Engineer: The target is Replication factor A protein 3 from Chlorellaceae, possibly a single domain of it.

Target sequence: MQGINISAPAPRVNFELLGQHIGKRVRLVGKVEGVQGNSLQLRAADDGIVTVALRGAAPSDLFIEVEGTVDSPTALREESSTGFGSNFDMANYNELCKLSHGEFRPLFV

Starting nanobody, numbered sequentially along the chain: QVQLQESGGGLVQAGGSLRLSCAASGSDFSKRYMTWYRQAPGKQREWVATMKKGGGDYYASSVEGRFTLSRDNAKNTVYLQMNSLKPEDTAVYYCNLNTKRGEYWGQGTQVTVSS

Folding the sequences together gives this model.
């Protein structure tokens, strides 16, 4: 049996980090502020507004994690998403983003 | 209601310069991120540059060092200074404003760079 090749998960970012990840896959958690056609406005944990190009249907949860490719410092193209319901600790998530951006990245996510 | 109007496009020879303007009404640029995109015929929209709220700017690698963002707060206007223009810079340039209520786009200004 060949060994299993497990690639590292996409990094968790907040709004301020998007500009450092242009063209790369990231994970971003935010609060849904609105939907306009195929465009979702998502408020990140550090209060920046991210425009998400939806792959499909708009989310029903208030808080979601979007995994996708960064198109610009303010825009993310959805590849998948996970709902977190109507309650989520955004301050704690923002601290996680700061820690994971430092020299010691989480070995599991 | 938010409205954006680009201006300053035109025809220029390679190596030349142009300055694009994006004037906003209904939203204060000093509190927002503003982005320039461009689209050549038959191609996907391409990110060009983003002005960060409060300072600090981002540029696509294809334009870094040649294009510069600036702002006039009194006129609620953002500028894109484009120097050392190349034929591949030929496109319609759009300004874009991202708010919690939605995305807003201007109508675009044509930039044509001849060889």
């Amino acid at each position: 049996m060949q060994g299993i090749n497990i690639s590292a998960p996409a990094p968790r970012v907040n709004f301020e980090l998007l500009g450092q990840h242009i063209g790369k896959r990231v994970r971003l958690v935010g609060k849904v502020e609105g939907v306009q056609g195929n465009s979702l406005q998502l408020r990140a944990a550090d209060d920046g507004i991210v425009t998400v190009a939806l792959r499909g249907a708009a989310p029903s949860d208030l808080f979601i994690e979007v995994e996708g490719t960064v198109d610009s410092p303010t825009a993310l193209r959805e590849e998948s998403s996970t709902g977190f319901g109507s309650n989520f600790d955004m301050a704690n998530y923002n601290e996680l983003c700061k820690l994971s951006h430092g020299e010691f990245r989480p070995l599991f996510v | 209601q938010v409205q954006l109007q680009e201006s300053g496009g035109g025809l220029v020879q390679a190596g030349g310069s142009l300055r694009l303007s994006c004037a906003a009404s209904g939203s204060d640029f000093s509190k927002r991120y503003m982005t320039w995109y461009r689209q050549a015929p038959g191609k996907q929209r391409e990110w060009v540059a983003t002005m960060k709220k409060g300072g600090g700017d981002y540029y696509a690698s294809s334009v870094e060092g040649r294009f510069t963002l600036s702002r006039d707060n009194a006129k609620n206007t953002v500028y894109l200074q484009m120097n050392s223009l190349k034929p591949e810079d030929t496109a319609v340039y759009y300004c874009n404003l991202n708010t919690k209520r939605g995305e807003y786009w201007g109508q675009g200004t044509q930039v044509t760079v001849s060889s």

Analyst: All the structures and binding effects we discuss are computed, and none is measured.

Engineer: What does N98S do in the nanobody's CDR3?

Analyst: It is predicted to be harmful. N98 hydrogen bonds to the target's Q41 and T51 and to the backbone of I49, and with serine no reliable pose emerges. Serine is also polar, but probably too short to reach the same partners.

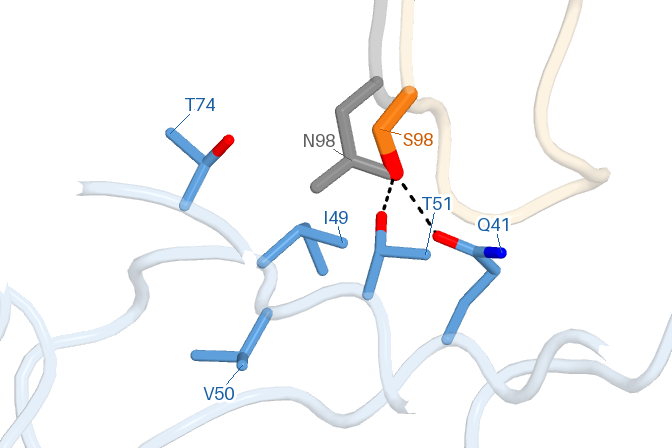
Close-up of N98S near target Q41, I49 and T51, with the old side chain gray, the new one orange and target residues blue. Only one of the repeated predictions is pictured each time, with dashes for its possible hydrogen bonds; the description keeps to bonds found in a majority of the models.

Engineer: And G102E, further along that loop?

Analyst: That is expected to reduce affinity. G102 only brushes the target's Q36 and Q41, yet glutamate leaves the binding mode uncertain. Glycine may matter for its small size or for the backbone shapes it allows.

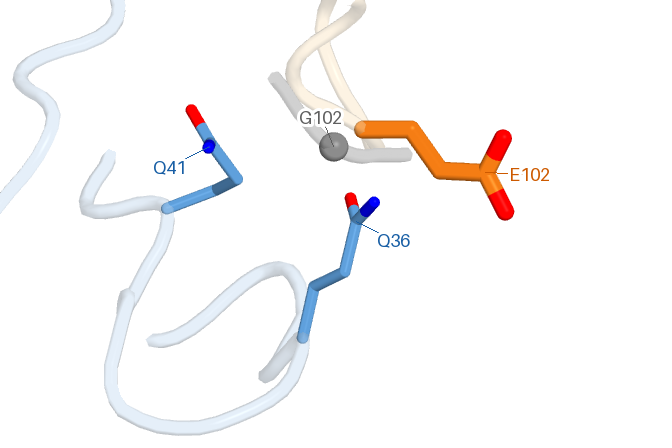
Close-up of G102E with target Q36 and Q41.

Engineer: How about T35I in CDR1?

Analyst: It is predicted to be very damaging. T35 makes only glancing contact with the target's T74, and the isoleucine candidate has no dependable pose. So light a contact explains little, though there may be no room for a larger, nonpolar side chain.

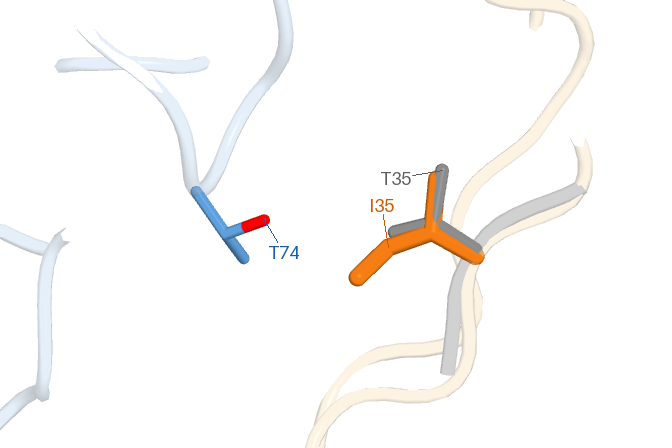
Close-up of T35I near target T74, with the variant laid onto the earlier design's pose.

Engineer: What happens with K100S in CDR3?

Analyst: It is predicted to strengthen binding. K100 rests against the target's E33 and I49, but its positive charge sits close to the target's R43, which is also positive. Serine keeps the I49 contact and removes the charge, and that relief probably outweighs losing E33. This becomes the best design so far.

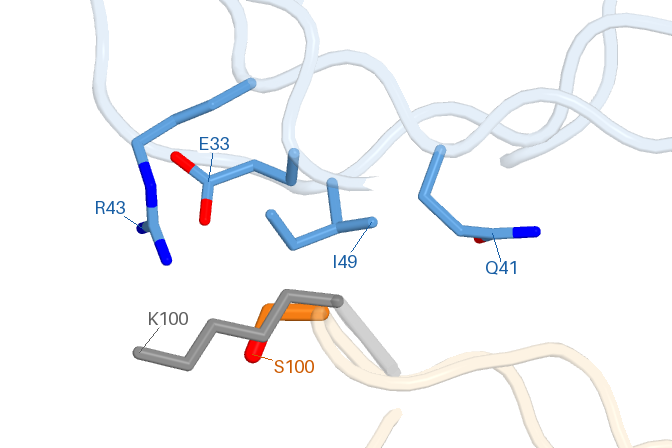
Close-up of K100S with target E33, R43 and I49.

Engineer: With S100 in place, what about Y58W in CDR2?

Analyst: It is predicted to be tolerated, with no clear gain. Tyrosine and tryptophan both lie against the target's P73, and aromatic faces generally suit a proline ring. The larger side chain finds no new partner here, so Y58 stays.

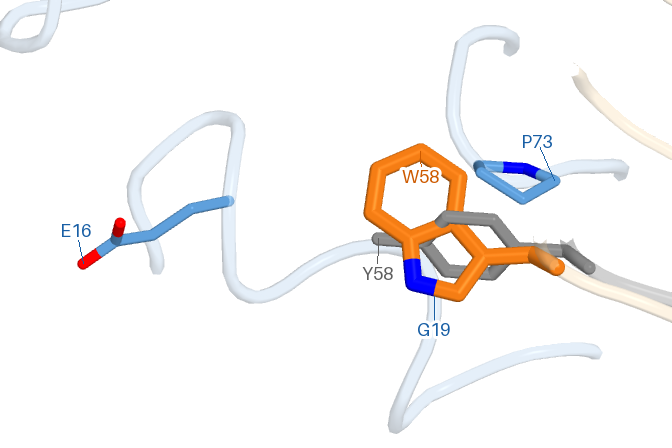
Close-up of Y58W with target E16, G19 and P73.

Engineer: Back in CDR3, how does G102P fare?

Analyst: It is computed to be highly unfavorable. Glycine's faint contact with the target's Q36 and Q41 gives way to an unreliable pose. Proline restricts the backbone and lacks an amide hydrogen. Together with the glutamate result, this suggests the loop needs glycine's flexibility or compactness.

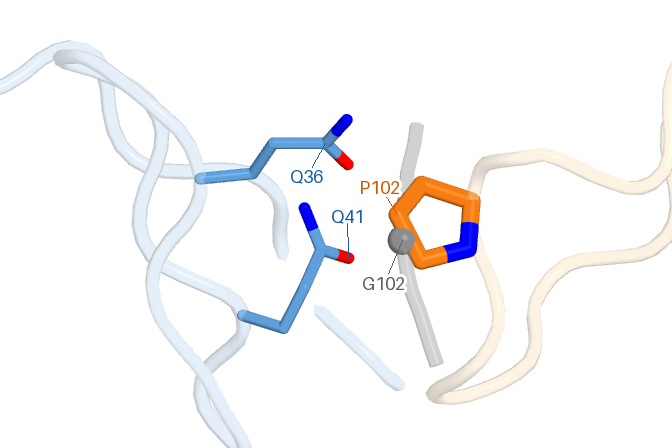
Close-up of G102P with target Q36 and Q41.

Engineer: What if position 98 turns hydrophobic, with N98I?

Analyst: That is predicted to be harmless, though no better. The asparagine's hydrogen bonds to the target's T51 and I49 backbone are exchanged for packing against I49, T51 and T74, while the binder's S100 loses touch with I49. Filling this space with a similarly sized side chain seems able to compensate for the lost bonds. N98 is kept.

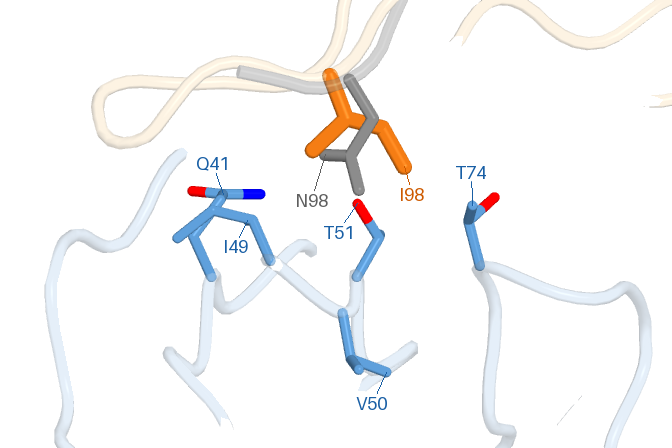
Close-up of N98I with target I49, T51 and T74.

Engineer: And T99I next door?

Analyst: It is expected to leave affinity about the same. Either residue merely grazes the target's Q41 and I49, so the added hydrophobic surface has little to cover. The binder's N98 gains a hydrogen bond to the backbone of target T74, without clear benefit. T99 remains.

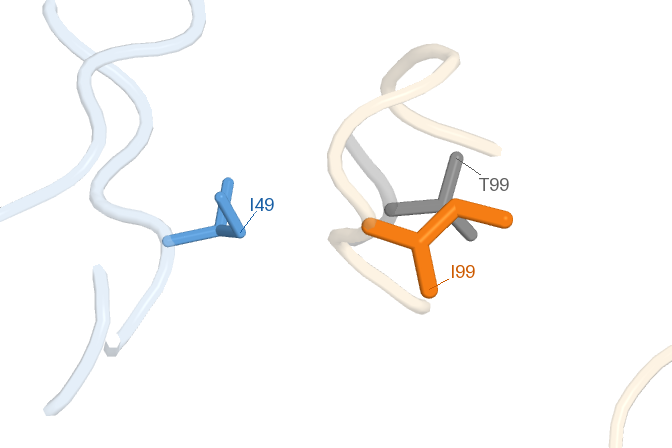
Close-up of T99I with target I49.

Engineer: What does Y58F do?

Analyst: It is predicted to weaken binding. Phenylalanine sits against the target's P73 just as tyrosine does, so the contacts don't explain the loss. Tyrosine and tryptophan each carry a polar group that phenylalanine lacks, which might matter.

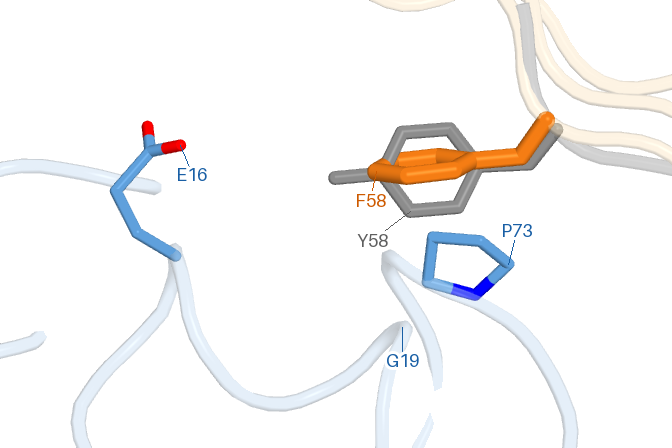
Close-up of Y58F with target E16, G19 and P73.

Engineer: How does the pair K31R/Y58W compare?

Analyst: It is computed to be neutral. Position 31 in CDR1 has no lasting contact with the target as lysine or arginine, and W58 again covers P73 as tyrosine does. Neither replacement is carried forward.

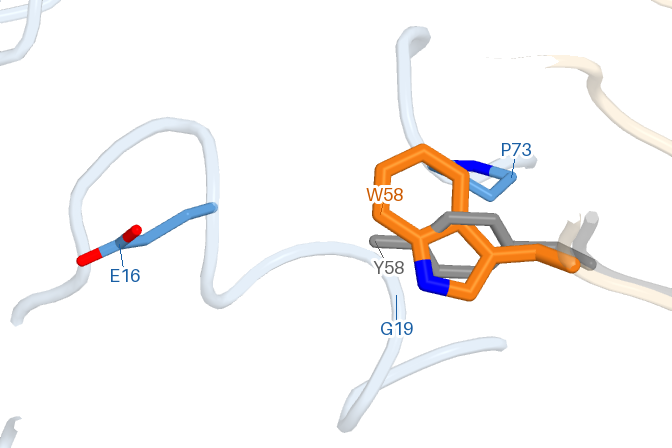
Close-up of Y58W from the K31R/Y58W pair, with target E16, G19 and P73.

Engineer: What is the effect of T50H in CDR2?

Analyst: It is predicted to be severely harmful. T50 nestles against the target's P73, in a loop that the binder's W47 and Y58 also touch. With histidine, the complex has no trustworthy pose. A ring may simply be too bulky where the small threonine fits.

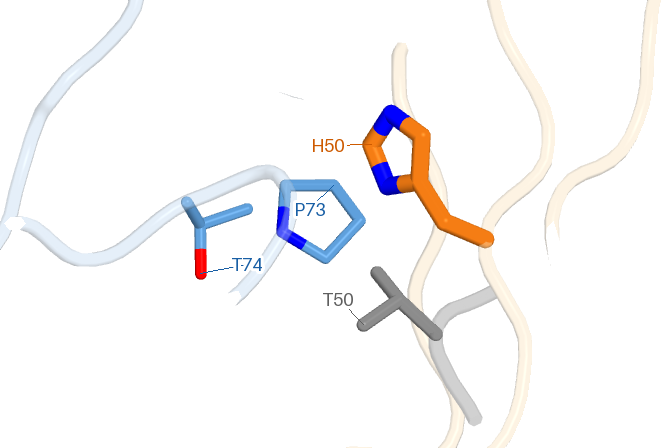
Close-up of T50H with target P73 and T74.

Engineer: What about D28I/E103I, in CDR1 and CDR3?

Analyst: Together they are expected to enhance affinity. Position 28 has no persistent target contact before or after. E103 hydrogen bonds to the target's S39 and, through the backbone, to Q36, and it leans on T51. I103 instead packs against the target's I49, a natural hydrophobic match.

The pose also moves. The binder's S100 gains a backbone hydrogen bond to target R43 and leaves I49, while its Y37 loses contact with target S72 and its N98 loses the bond to T51. Position 103 is the more obvious explanation, but neither replacement appears alone, so the credit stays with the pair. Both enter the best design so far.

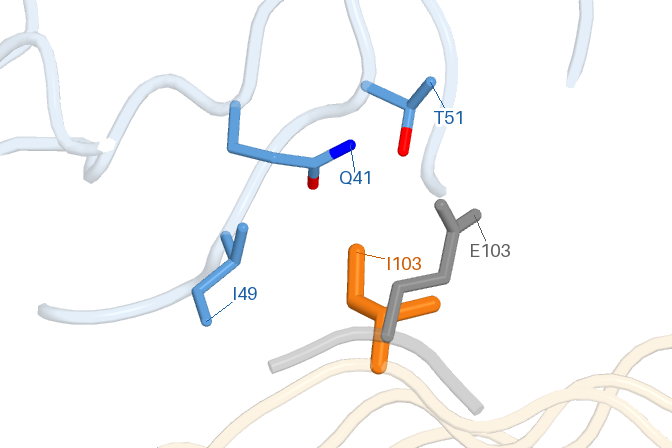
Close-up of E103I with target Q41, I49 and T51, with the old binder laid onto the new pose.

Engineer: How does Y33R/Y58N fare, in CDR1 and CDR2?

Analyst: The pair is computed to be strongly unfavorable. Y33 lies against the target's F15, P73 and T74 and hydrogen bonds to E16, while Y58 now covers G19, I22 and P73. Without the two rings, no convincing pose is found. Arginine could in principle pair with E16, but neither new residue offers an aromatic face to this largely nonpolar patch. The blame can't be divided between them.

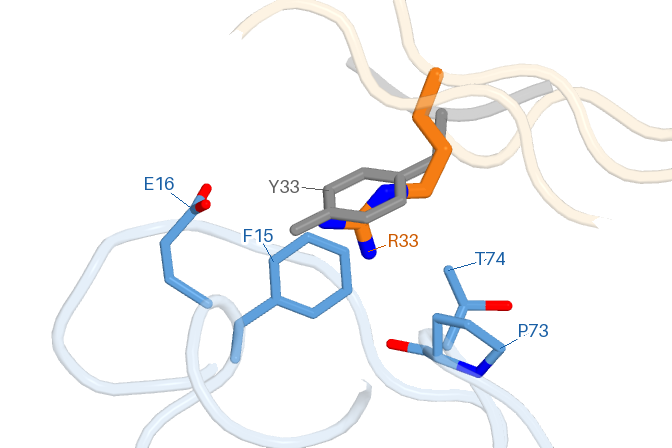
Close-up of Y33R from the Y33R/Y58N pair near target F15, E16, P73 and T74, with the variant laid onto the earlier design's pose.

Engineer: And T50I?

Analyst: It is expected to reduce affinity sharply. Threonine's contact with the target's P73 is again replaced by an uncertain binding mode. Isoleucine is branched like threonine and might seem a good partner for proline, but it is larger. Since polar histidine and nonpolar isoleucine both fare badly, limited space is the simplest inference.

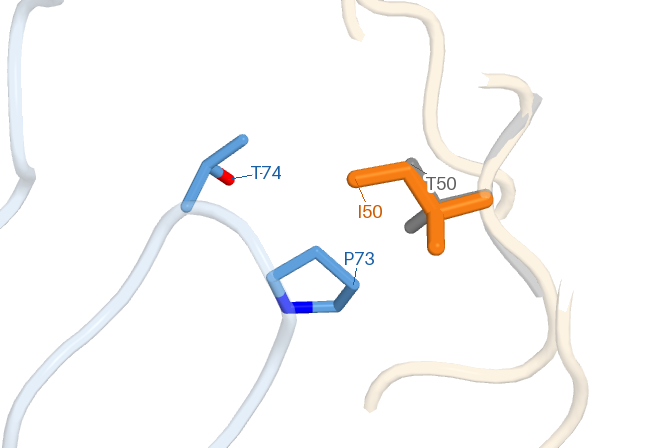
Close-up of T50I near target P73 and T74, with the variant laid onto the earlier design's pose.

Engineer: What does N98W do in CDR3?

Analyst: It is predicted to be highly damaging. Here N98 hydrogen bonds to the backbone of the target's I49 and rests on T74, and tryptophan yields no reliable pose. With the serine and isoleucine results, this points to a site that takes a medium-sized side chain, whether polar or hydrophobic.

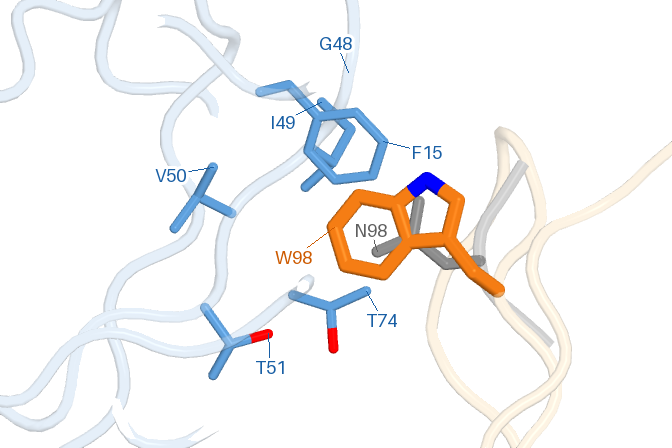
Close-up of N98W with target F15, I49, T51 and T74.

Engineer: How about R32Y in CDR1?

Analyst: It is predicted to be helpful. Neither arginine nor tyrosine keeps a steady contact with the target, so the contacts don't account for the gain. One possibility is that tyrosine supports the shape of the loop carrying the binder's Y33. Y32 joins the best design so far.

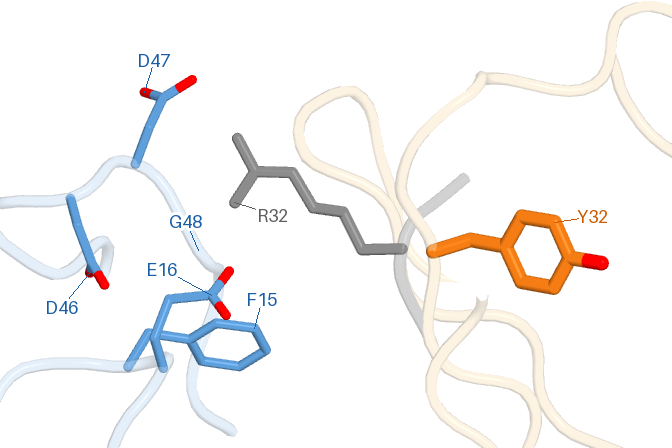
Close-up of R32Y with target F15, E16, D46 and D47.

Engineer: And its neighbor, with K31T?

Analyst: That is predicted to be tolerated, without improvement. K31 only skims the target's E16, and threonine makes no regular contact at all. The opposite charges apparently contribute little in so loose an encounter. K31 stays.

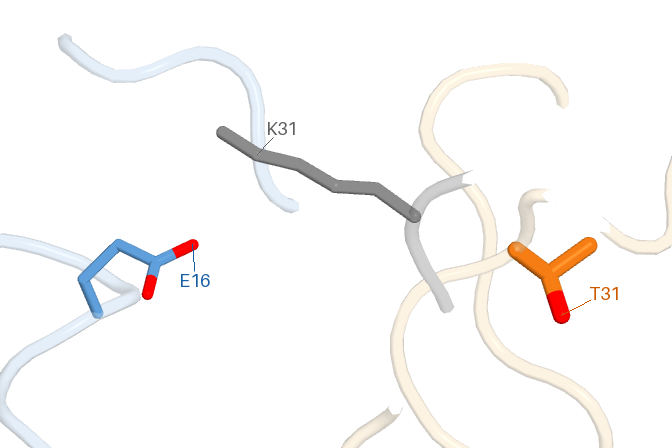
Close-up of K31T with target E16.

Engineer: What does Y58W do in the design as it now stands?

Analyst: This time it is predicted to be advantageous. Tryptophan keeps tyrosine's packing against the target's G19, I22 and P73 and adds a hydrogen bond to the backbone of G19, presumably from its ring NH. In the earlier tryptophan candidates, position 58 touches only P73. The pose shift with D28I/E103I may be what brings G19 within reach, so a replacement's value can depend on the rest of the design. W58 is carried forward.

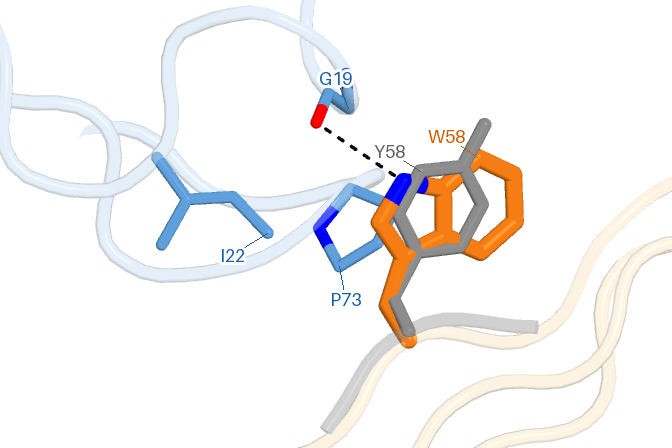
Close-up of Y58W with target G19, I22 and P73.

Engineer: What happens with Y33S?

Analyst: It is predicted to weaken binding greatly. Y33 packs against the target's F15, P73 and T74, whereas serine scarcely reaches F15 and T74. The pose shifts, and the binder's N98 loses its own contact with T74. Serine retains a hydroxyl, so the ring's bulk and reach are probably what count. Y33 is kept.

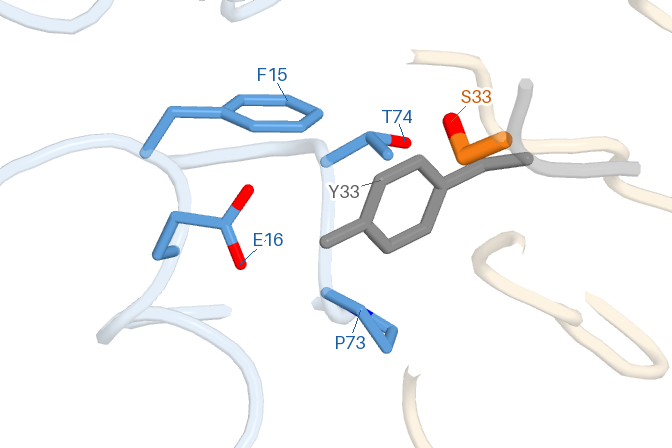
Close-up of Y33S with target F15, E16, P73 and T74.

Engineer: Which design comes out best overall?

Analyst: The one carrying D28I/R32Y/Y58W/K100S/E103I. It is predicted to bind far better than the starting nanobody, and its interface is modelled with confidence.

Final sequence: QVQLQESGGGLVQAGGSLRLSCAASGSIFSKYYMTWYRQAPGKQREWVATMKKGGGDWYASSVEGRFTLSRDNAKNTVYLQMNSLKPEDTAVYYCNLNTSRGIYWGQGTQVTVSS

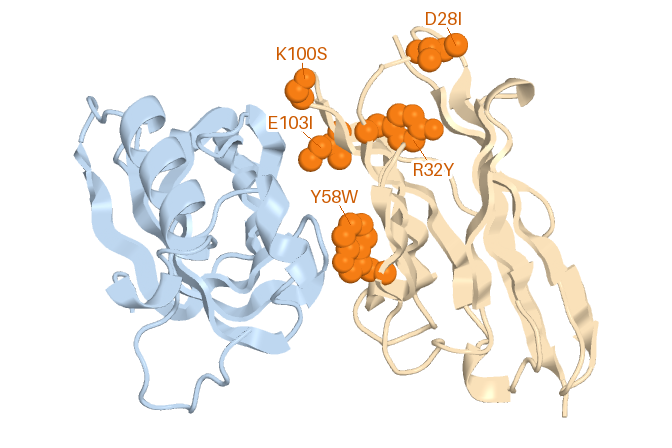
The whole final complex, with the target pale blue, the binder pale orange and the side chains that differ from the start as orange spheres.

Engineer: So what does this target want from a binder?

Analyst: The predictions favor aromatic cover for the target's P73 and T74 loop and the helical residues F15, G19 and I22 beside it. The binder's Y33 supplies this on the F15 side, and the framework's W47, never varied here, lies against target I22, S72 and P73. At binder position 58 they favor a ring that can also donate a hydrogen bond, with tryptophan preferred once it can reach the target's G19 backbone.

Along the target's strand around I49, they favor a medium-sized residue at binder position 98, such as asparagine bonding to the backbone, and a small, uncharged one at 100 near target R43. Isoleucine at 103 suits target I49, although its predicted benefit is seen only together with I28. Tyrosine at 32 is also favored, for reasons the contacts leave open, while 31 and 99 accept the replacements tried.

They argue against enlarging the binder's T35 or T50, replacing G102, removing the ring at 33, using phenylalanine at 58, making 98 very small or very large, and placing a positive charge beside the target's R43.